Recognition of the TrkA RCK C-terminal domain by a nanobody

The target is the RCK C-terminal domain of the potassium uptake protein TrkA from Halomonas elongata: VNVHSLRRGAAEAIEAIAHGDTQSSKVVGRAIGDIDLPSGTTIGAVVRGKEVLIAHDDVVVESGDHVILFVIDKRRIRDVERLFQV

The starting binder is a nanobody of 119 residues, numbered sequentially rather than by an antibody scheme: QVQLQESGGGLVQAGGSLRLSCAASGSISSFNKVGWYRQAPGKLRELVAAIYRRGNTDYADSVKGRFTISRDNAKNTVYLQMNSLKAEDTAVYYCNAKRKSGFLTVDYWGQGTQVTVSS

The site has two parts. The target's acidic D34, D36, D57 and D58, along with R30, face mainly the binder's CDR1 and CDR2 loops. The target's stretch from L37 to T42, running from loop into strand, meets CDR3 together with nearby I72. Nothing here has been assayed: structures and effects on binding are all computed. Each mutant is made from, and compared with, the best design so far, called the incumbent.

The first mutant changes Y to I at position 52 and F to S at 103. In the binder, Y52 lies against the target's D34 and D36, while F103 touches and hydrogen-bonds to its T42. The pair comes out behind in the prediction, with no reliable binding geometry. Losing two aromatic rings may cost too much surface, but their effects cannot be separated.

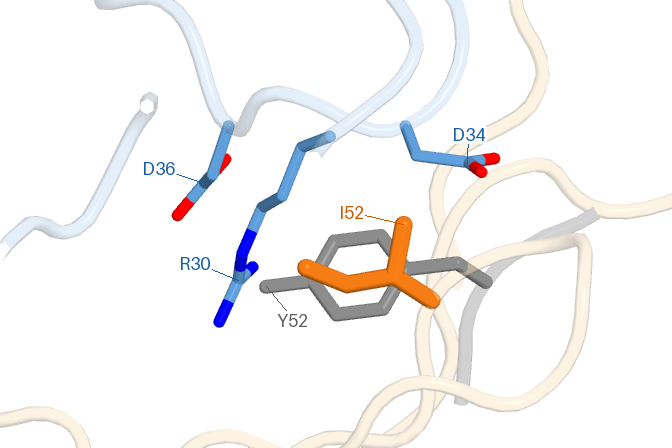
Y to I at position 52 near the target's R30, D34 and D36, with the old side chain gray, the new one orange and target residues blue. Each close-up shows one of several predicted models, with close polar atoms joined by dashes; the text goes by what most predictions agree on, which may be fewer bonds.

R to K at position 54 replaces a CDR2 arginine that touches the target's A31 and D34 and forms a salt bridge with its D58. The prediction is about level, and the incumbent stays. Lysine keeps the bridge and most of the packing, which suggests that either cation serves.

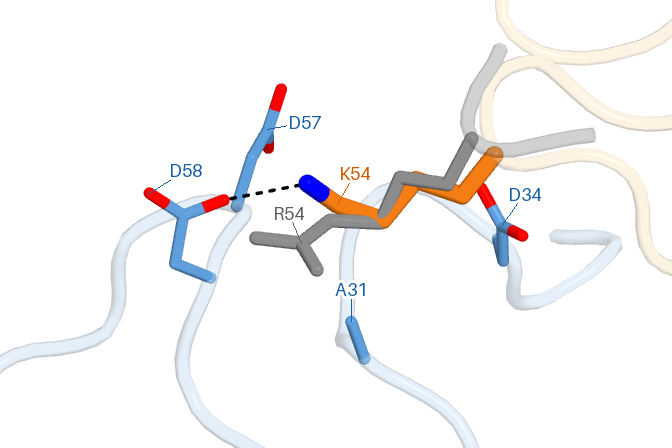
R to K at position 54, with the target's A31, D34, D57 and D58.

L to G at position 104 removes a CDR3 side chain resting on the target's G40, T41, T42 and I72. This mutant comes out far ahead in the prediction and becomes the incumbent. Glycine makes no lasting contact, but the binder shifts: its F103 now covers the former leucine site and reaches the target's F70, while its N56 settles against R30 and D34. Less bulk and a freer backbone probably let the neighboring ring seat better.

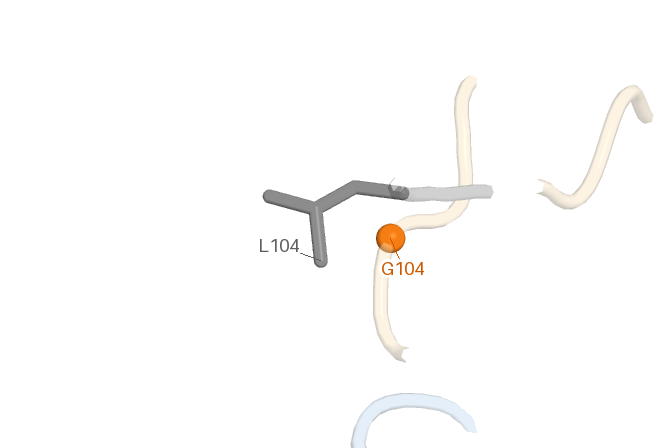
L to G at position 104, the old binder laid onto the new pose, with no target residue near enough to draw.

Next come K to L at position 100 and F to Y at 103. The lysine touches the target's L37 and hydrogen-bonds to the T41 backbone; the phenylalanine covers G40, T41, T42, F70 and I72. The prediction puts the mutant far behind. Both replacements only graze the target. Leucine has no amine to donate a hydrogen bond, and tyrosine's hydroxyl may suit the largely nonpolar patch poorly; either could be responsible.

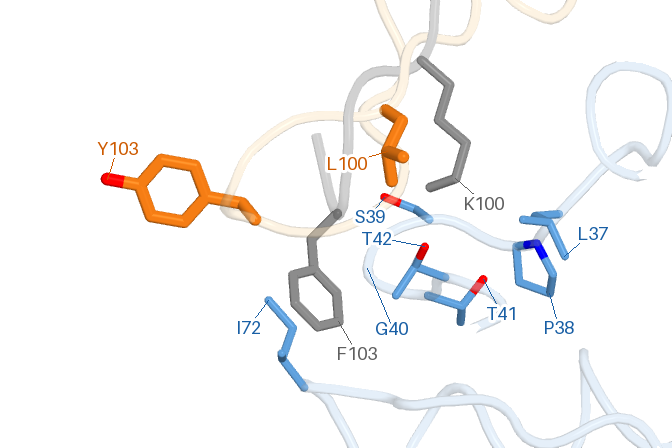
K to L at position 100 and F to Y at 103, beside the target's L37 to T42 and I72.

T to V at position 105 exchanges a hydroxyl for a methyl in a residue touching the target's S39. It comes out behind in the prediction. Valine adds contact with L37 and backbone hydrogen bonds along S39 to T41, while CDR2 loses some contacts with R30. These mixed changes do not clearly explain the result.

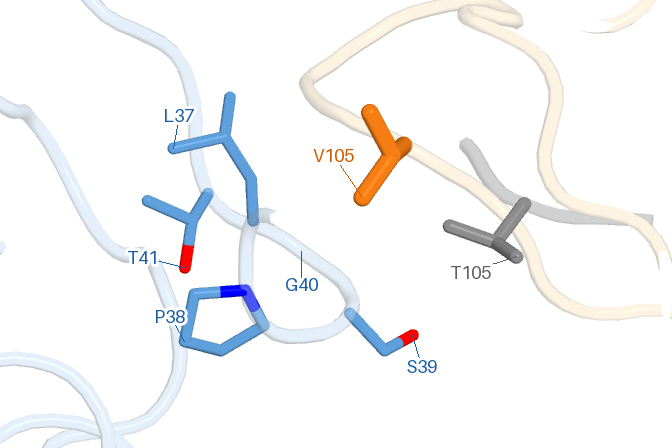
T to V at position 105, along the target's L37 to T41.

Y to N at position 52 accompanies T to S at 57. The tyrosine rests on the target's D34 and D36, and the threonine's backbone bonds to its R30. This mutant falls far behind in the prediction and finds no dependable pose. Since serine could keep a backbone bond, the missing ring is the likelier cause, though it is not isolated.

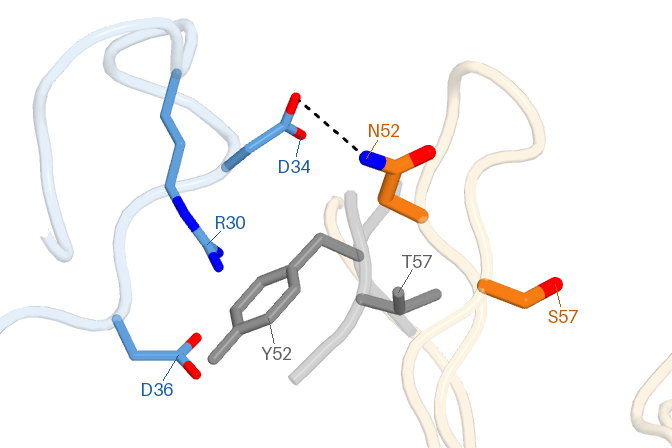
Y to N at position 52 and T to S at 57, near the target's R30, D34 and D36.

In CDR3, K to P at position 98 joins F to R at 103. The lysine pairs with the target's D36 and bonds to the L37 backbone, and the phenylalanine fills the patch by F70 and I72. The result is far behind in the prediction, with the placement uncertain. Proline removes a charge and constrains the loop, while arginine brings charge to a nonpolar surface; both plausibly hurt.

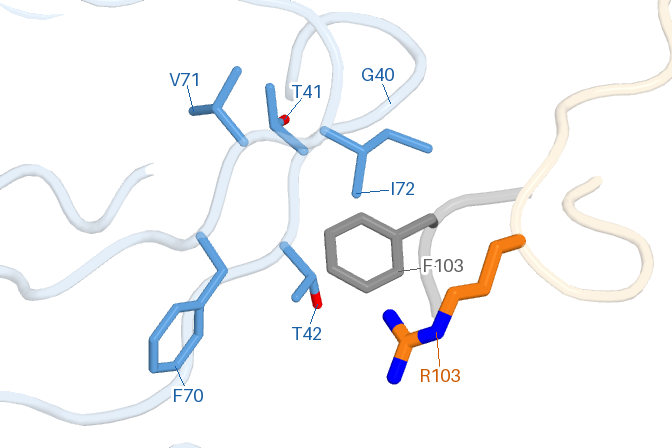
F to R at position 103, the mutant laid onto the earlier pose, with the target's G40 to T42 and F70 to I72.

Another mutant combines N to Q at position 32, Y to K at 52 and R to N at 54. The old residues respectively brush the target's G33, lie on D34 and D36, and touch D34 and D57. It comes out far behind in the prediction and cannot be placed with confidence. No single mutation can be blamed, but offering a lysine to the aspartates does not make up for the losses.

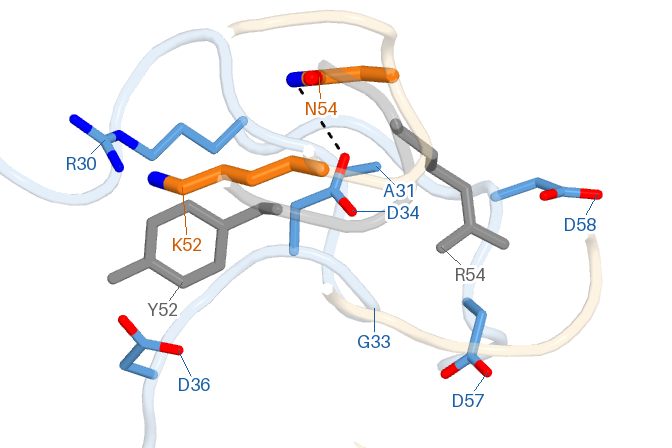
Y to K at position 52 and R to N at 54, amid the target's R30, D34, D36, D57 and D58.

F to S at position 103, now alone, replaces the ring spanning the target's G40 to T42, F70 and I72. The mutant lands far behind in the prediction. Serine keeps the backbone hydrogen bond to G40 but none of the packing, and the binder's K100 loses hold of L37 and T41. The ring thus appears to anchor this part of CDR3.

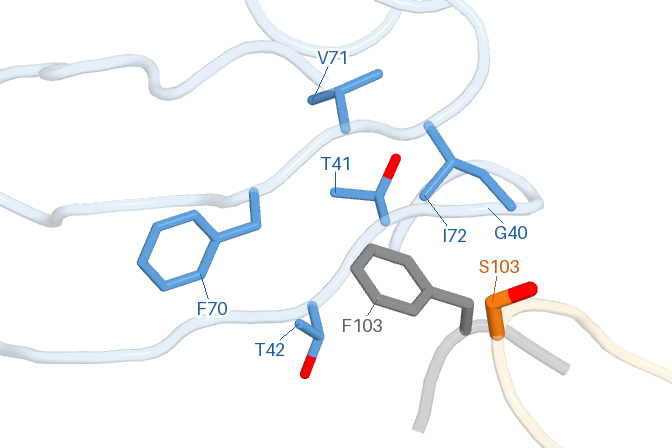
F to S at position 103, facing the target's G40 to T42 and F70 to I72.

R to Y at position 53 alters a residue whose backbone bonds to the target's D34. The prediction leaves it far behind, without a credible pose. A backbone contact does not explain this, though losing positive charge near the target's D57, or crowding by the ring, might.

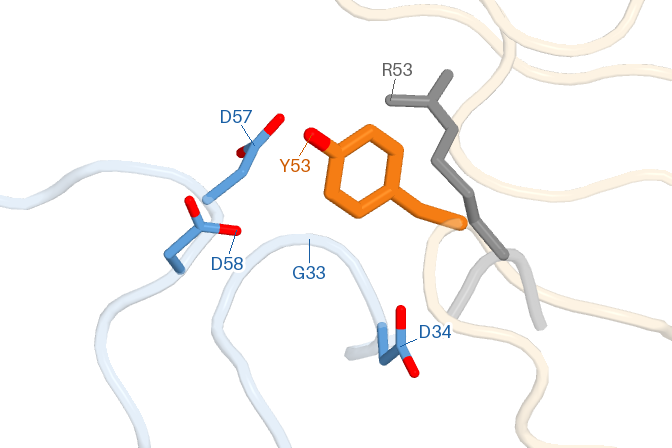
R to Y at position 53, near the target's G33, D34, D57 and D58.

R to Y at position 54 is paired with N to S at 56. The arginine touches the target's D34 and D57, the asparagine touches R30 and D34, and both hydrogen-bond to D34. This mutant comes out ahead in the prediction and takes over as incumbent. Tyrosine spreads across the target's A31, G33, D34, D57 and D58, while serine preserves the asparagine's contacts. The broader packing is a plausible reason, although the mutations arrive together.

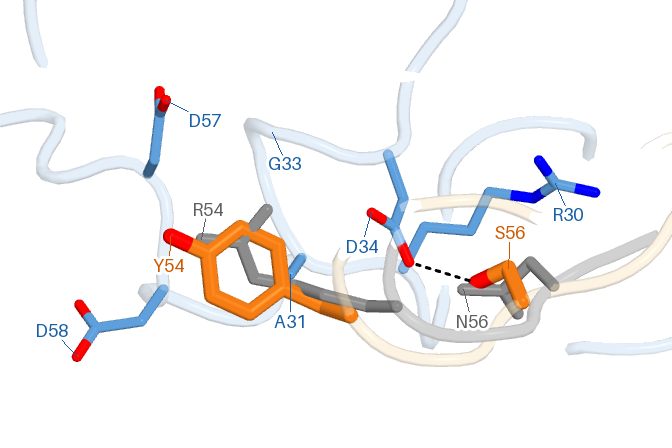
R to Y at position 54 and N to S at 56, with the target's R30, A31, G33, D34, D57 and D58.

Y to L at position 54 puts a branched side chain in place of that broadly contacting ring. It comes out behind in the prediction. Leucine still reaches the target's G33, D34 and D57 but misses A31 and D58, suggesting that a flat ring covers this surface better.

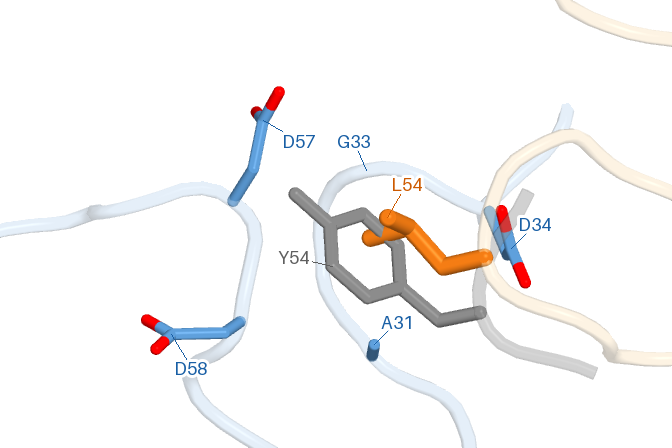
Y to L at position 54, against the target's A31, G33, D34, D57 and D58.

S to I at position 30, T to V at 105 and D to E at 107 change three binder residues that have no persistent target contact in the incumbent. Together they come out ahead in the prediction, and all are carried forward. Only the valine touches the target, at S39, while the binder's K98 regains its salt bridge to D36 and K100 returns to L37 and T41. Credit cannot be assigned, especially as the same valine fell behind alone in an earlier background.

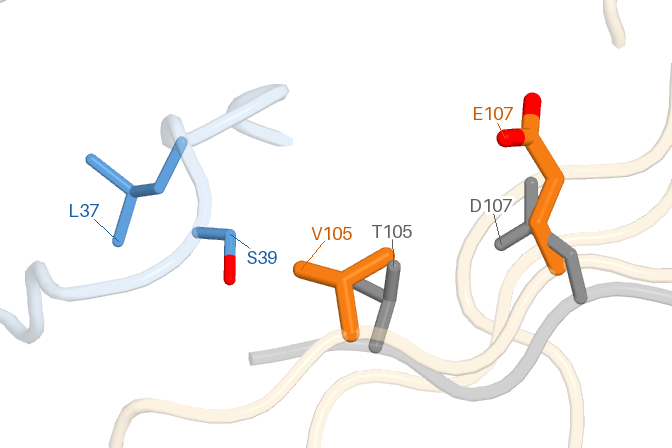
T to V at position 105 and D to E at 107, with the target's L37 and S39.

R to G at position 53 comes with F to V at 103, changing a backbone partner of the target's D34 and the ring over F70 and I72. The prediction places this mutant far behind. Glycine keeps the backbone bond, but valine merely skims G40, the pose moves, and the binder's K100 loses its contacts. This resembles serine at 103, though the lost arginine may contribute.

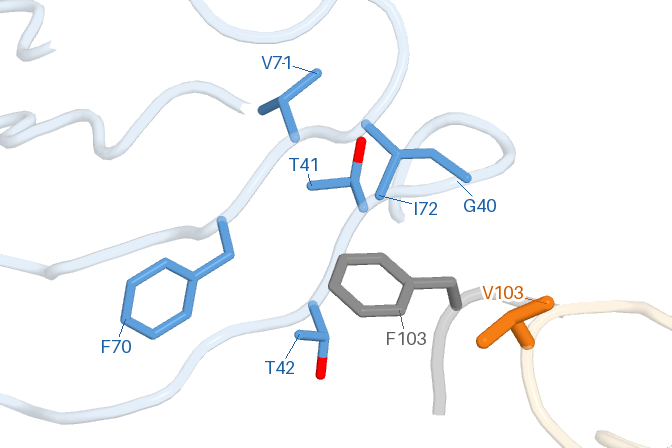
F to V at position 103, facing the target's G40 to T42 and F70 to I72.

Y to F at position 54 removes the hydroxyl from the ring covering the target's A31, G33, D34, D57 and D58. The prediction is essentially unchanged, so tyrosine stays. Phenylalanine keeps all those contacts, implying that the ring matters more than its hydroxyl.

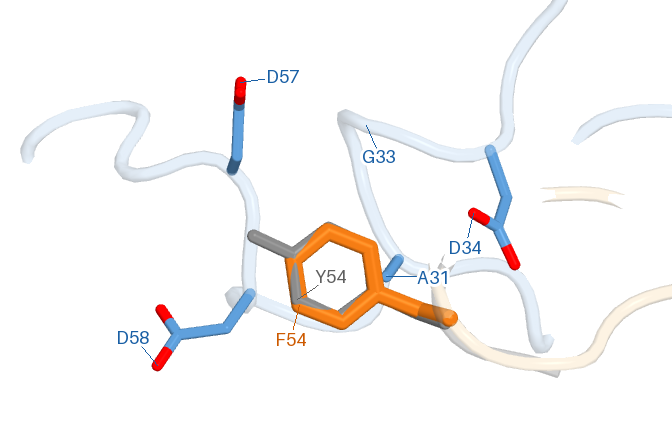
Y to F at position 54, over the target's A31, G33, D34, D57 and D58.

N to S at position 32 is combined with Y to L at 54. The asparagine bonds to the target's G33 backbone, beside the surface under the tyrosine. The mutant comes out far behind in the prediction. Serine loses that bond, leucine again covers less, and the binder's K100 lets go. Leucine alone cost less in an earlier background, hinting that asparagine's extra reach helps.

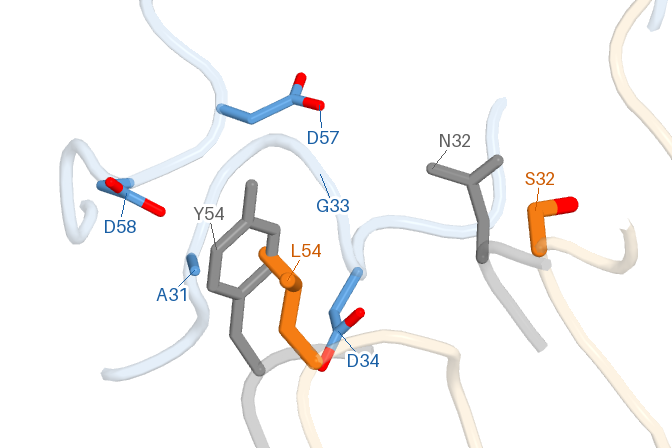
N to S at position 32 and Y to L at 54, with the target's A31, G33, D34, D57 and D58.

The best design carries I30, Y54, S56, G104, V105 and E107. It comes out far ahead of the start in the prediction, with a confidently modelled interface.

Its sequence is: QVQLQESGGGLVQAGGSLRLSCAASGSISIFNKVGWYRQAPGKLRELVAAIYRYGSTDYADSVKGRFTISRDNAKNTVYLQMNSLKAEDTAVYYCNAKRKSGFGVVEYWGQGTQVTVSS

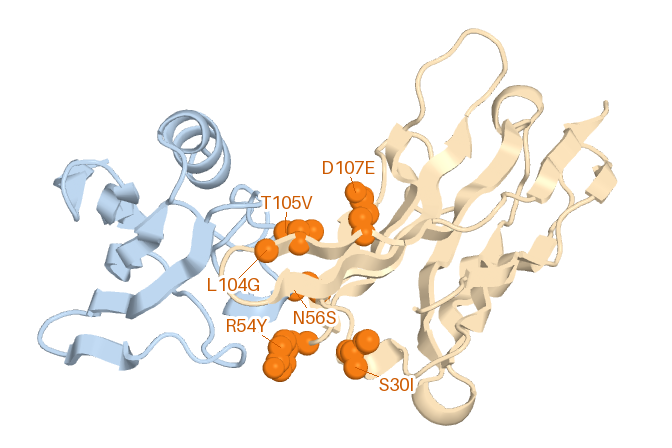
The final complex, target pale blue and binder pale orange, with side chains that differ from the start as orange spheres.

For this target, the predictions favor two aromatic anchors in the binder: phenylalanine at 103 on the patch around the target's F70 and I72, helped by glycine at 104, and tyrosine or phenylalanine at 54 across the target's A31, G33, D34, D57 and D58. Polar contacts surround them. The binder's backbone from 53 to 56 and its S56 side chain bond to the target's D34, its K33 and K98 pair with D36, and its D58 pairs with R30. Its N32 and K100 reach the target's backbone at G33 and T41.

The predictions also favor keeping the binder's R53 and Y52, although the latter is only ever changed alongside other residues. They disfavor leucine at 54 or 104, tyrosine at 53, and small side chains at 103, where tyrosine and arginine also fare poorly in combination with other mutations.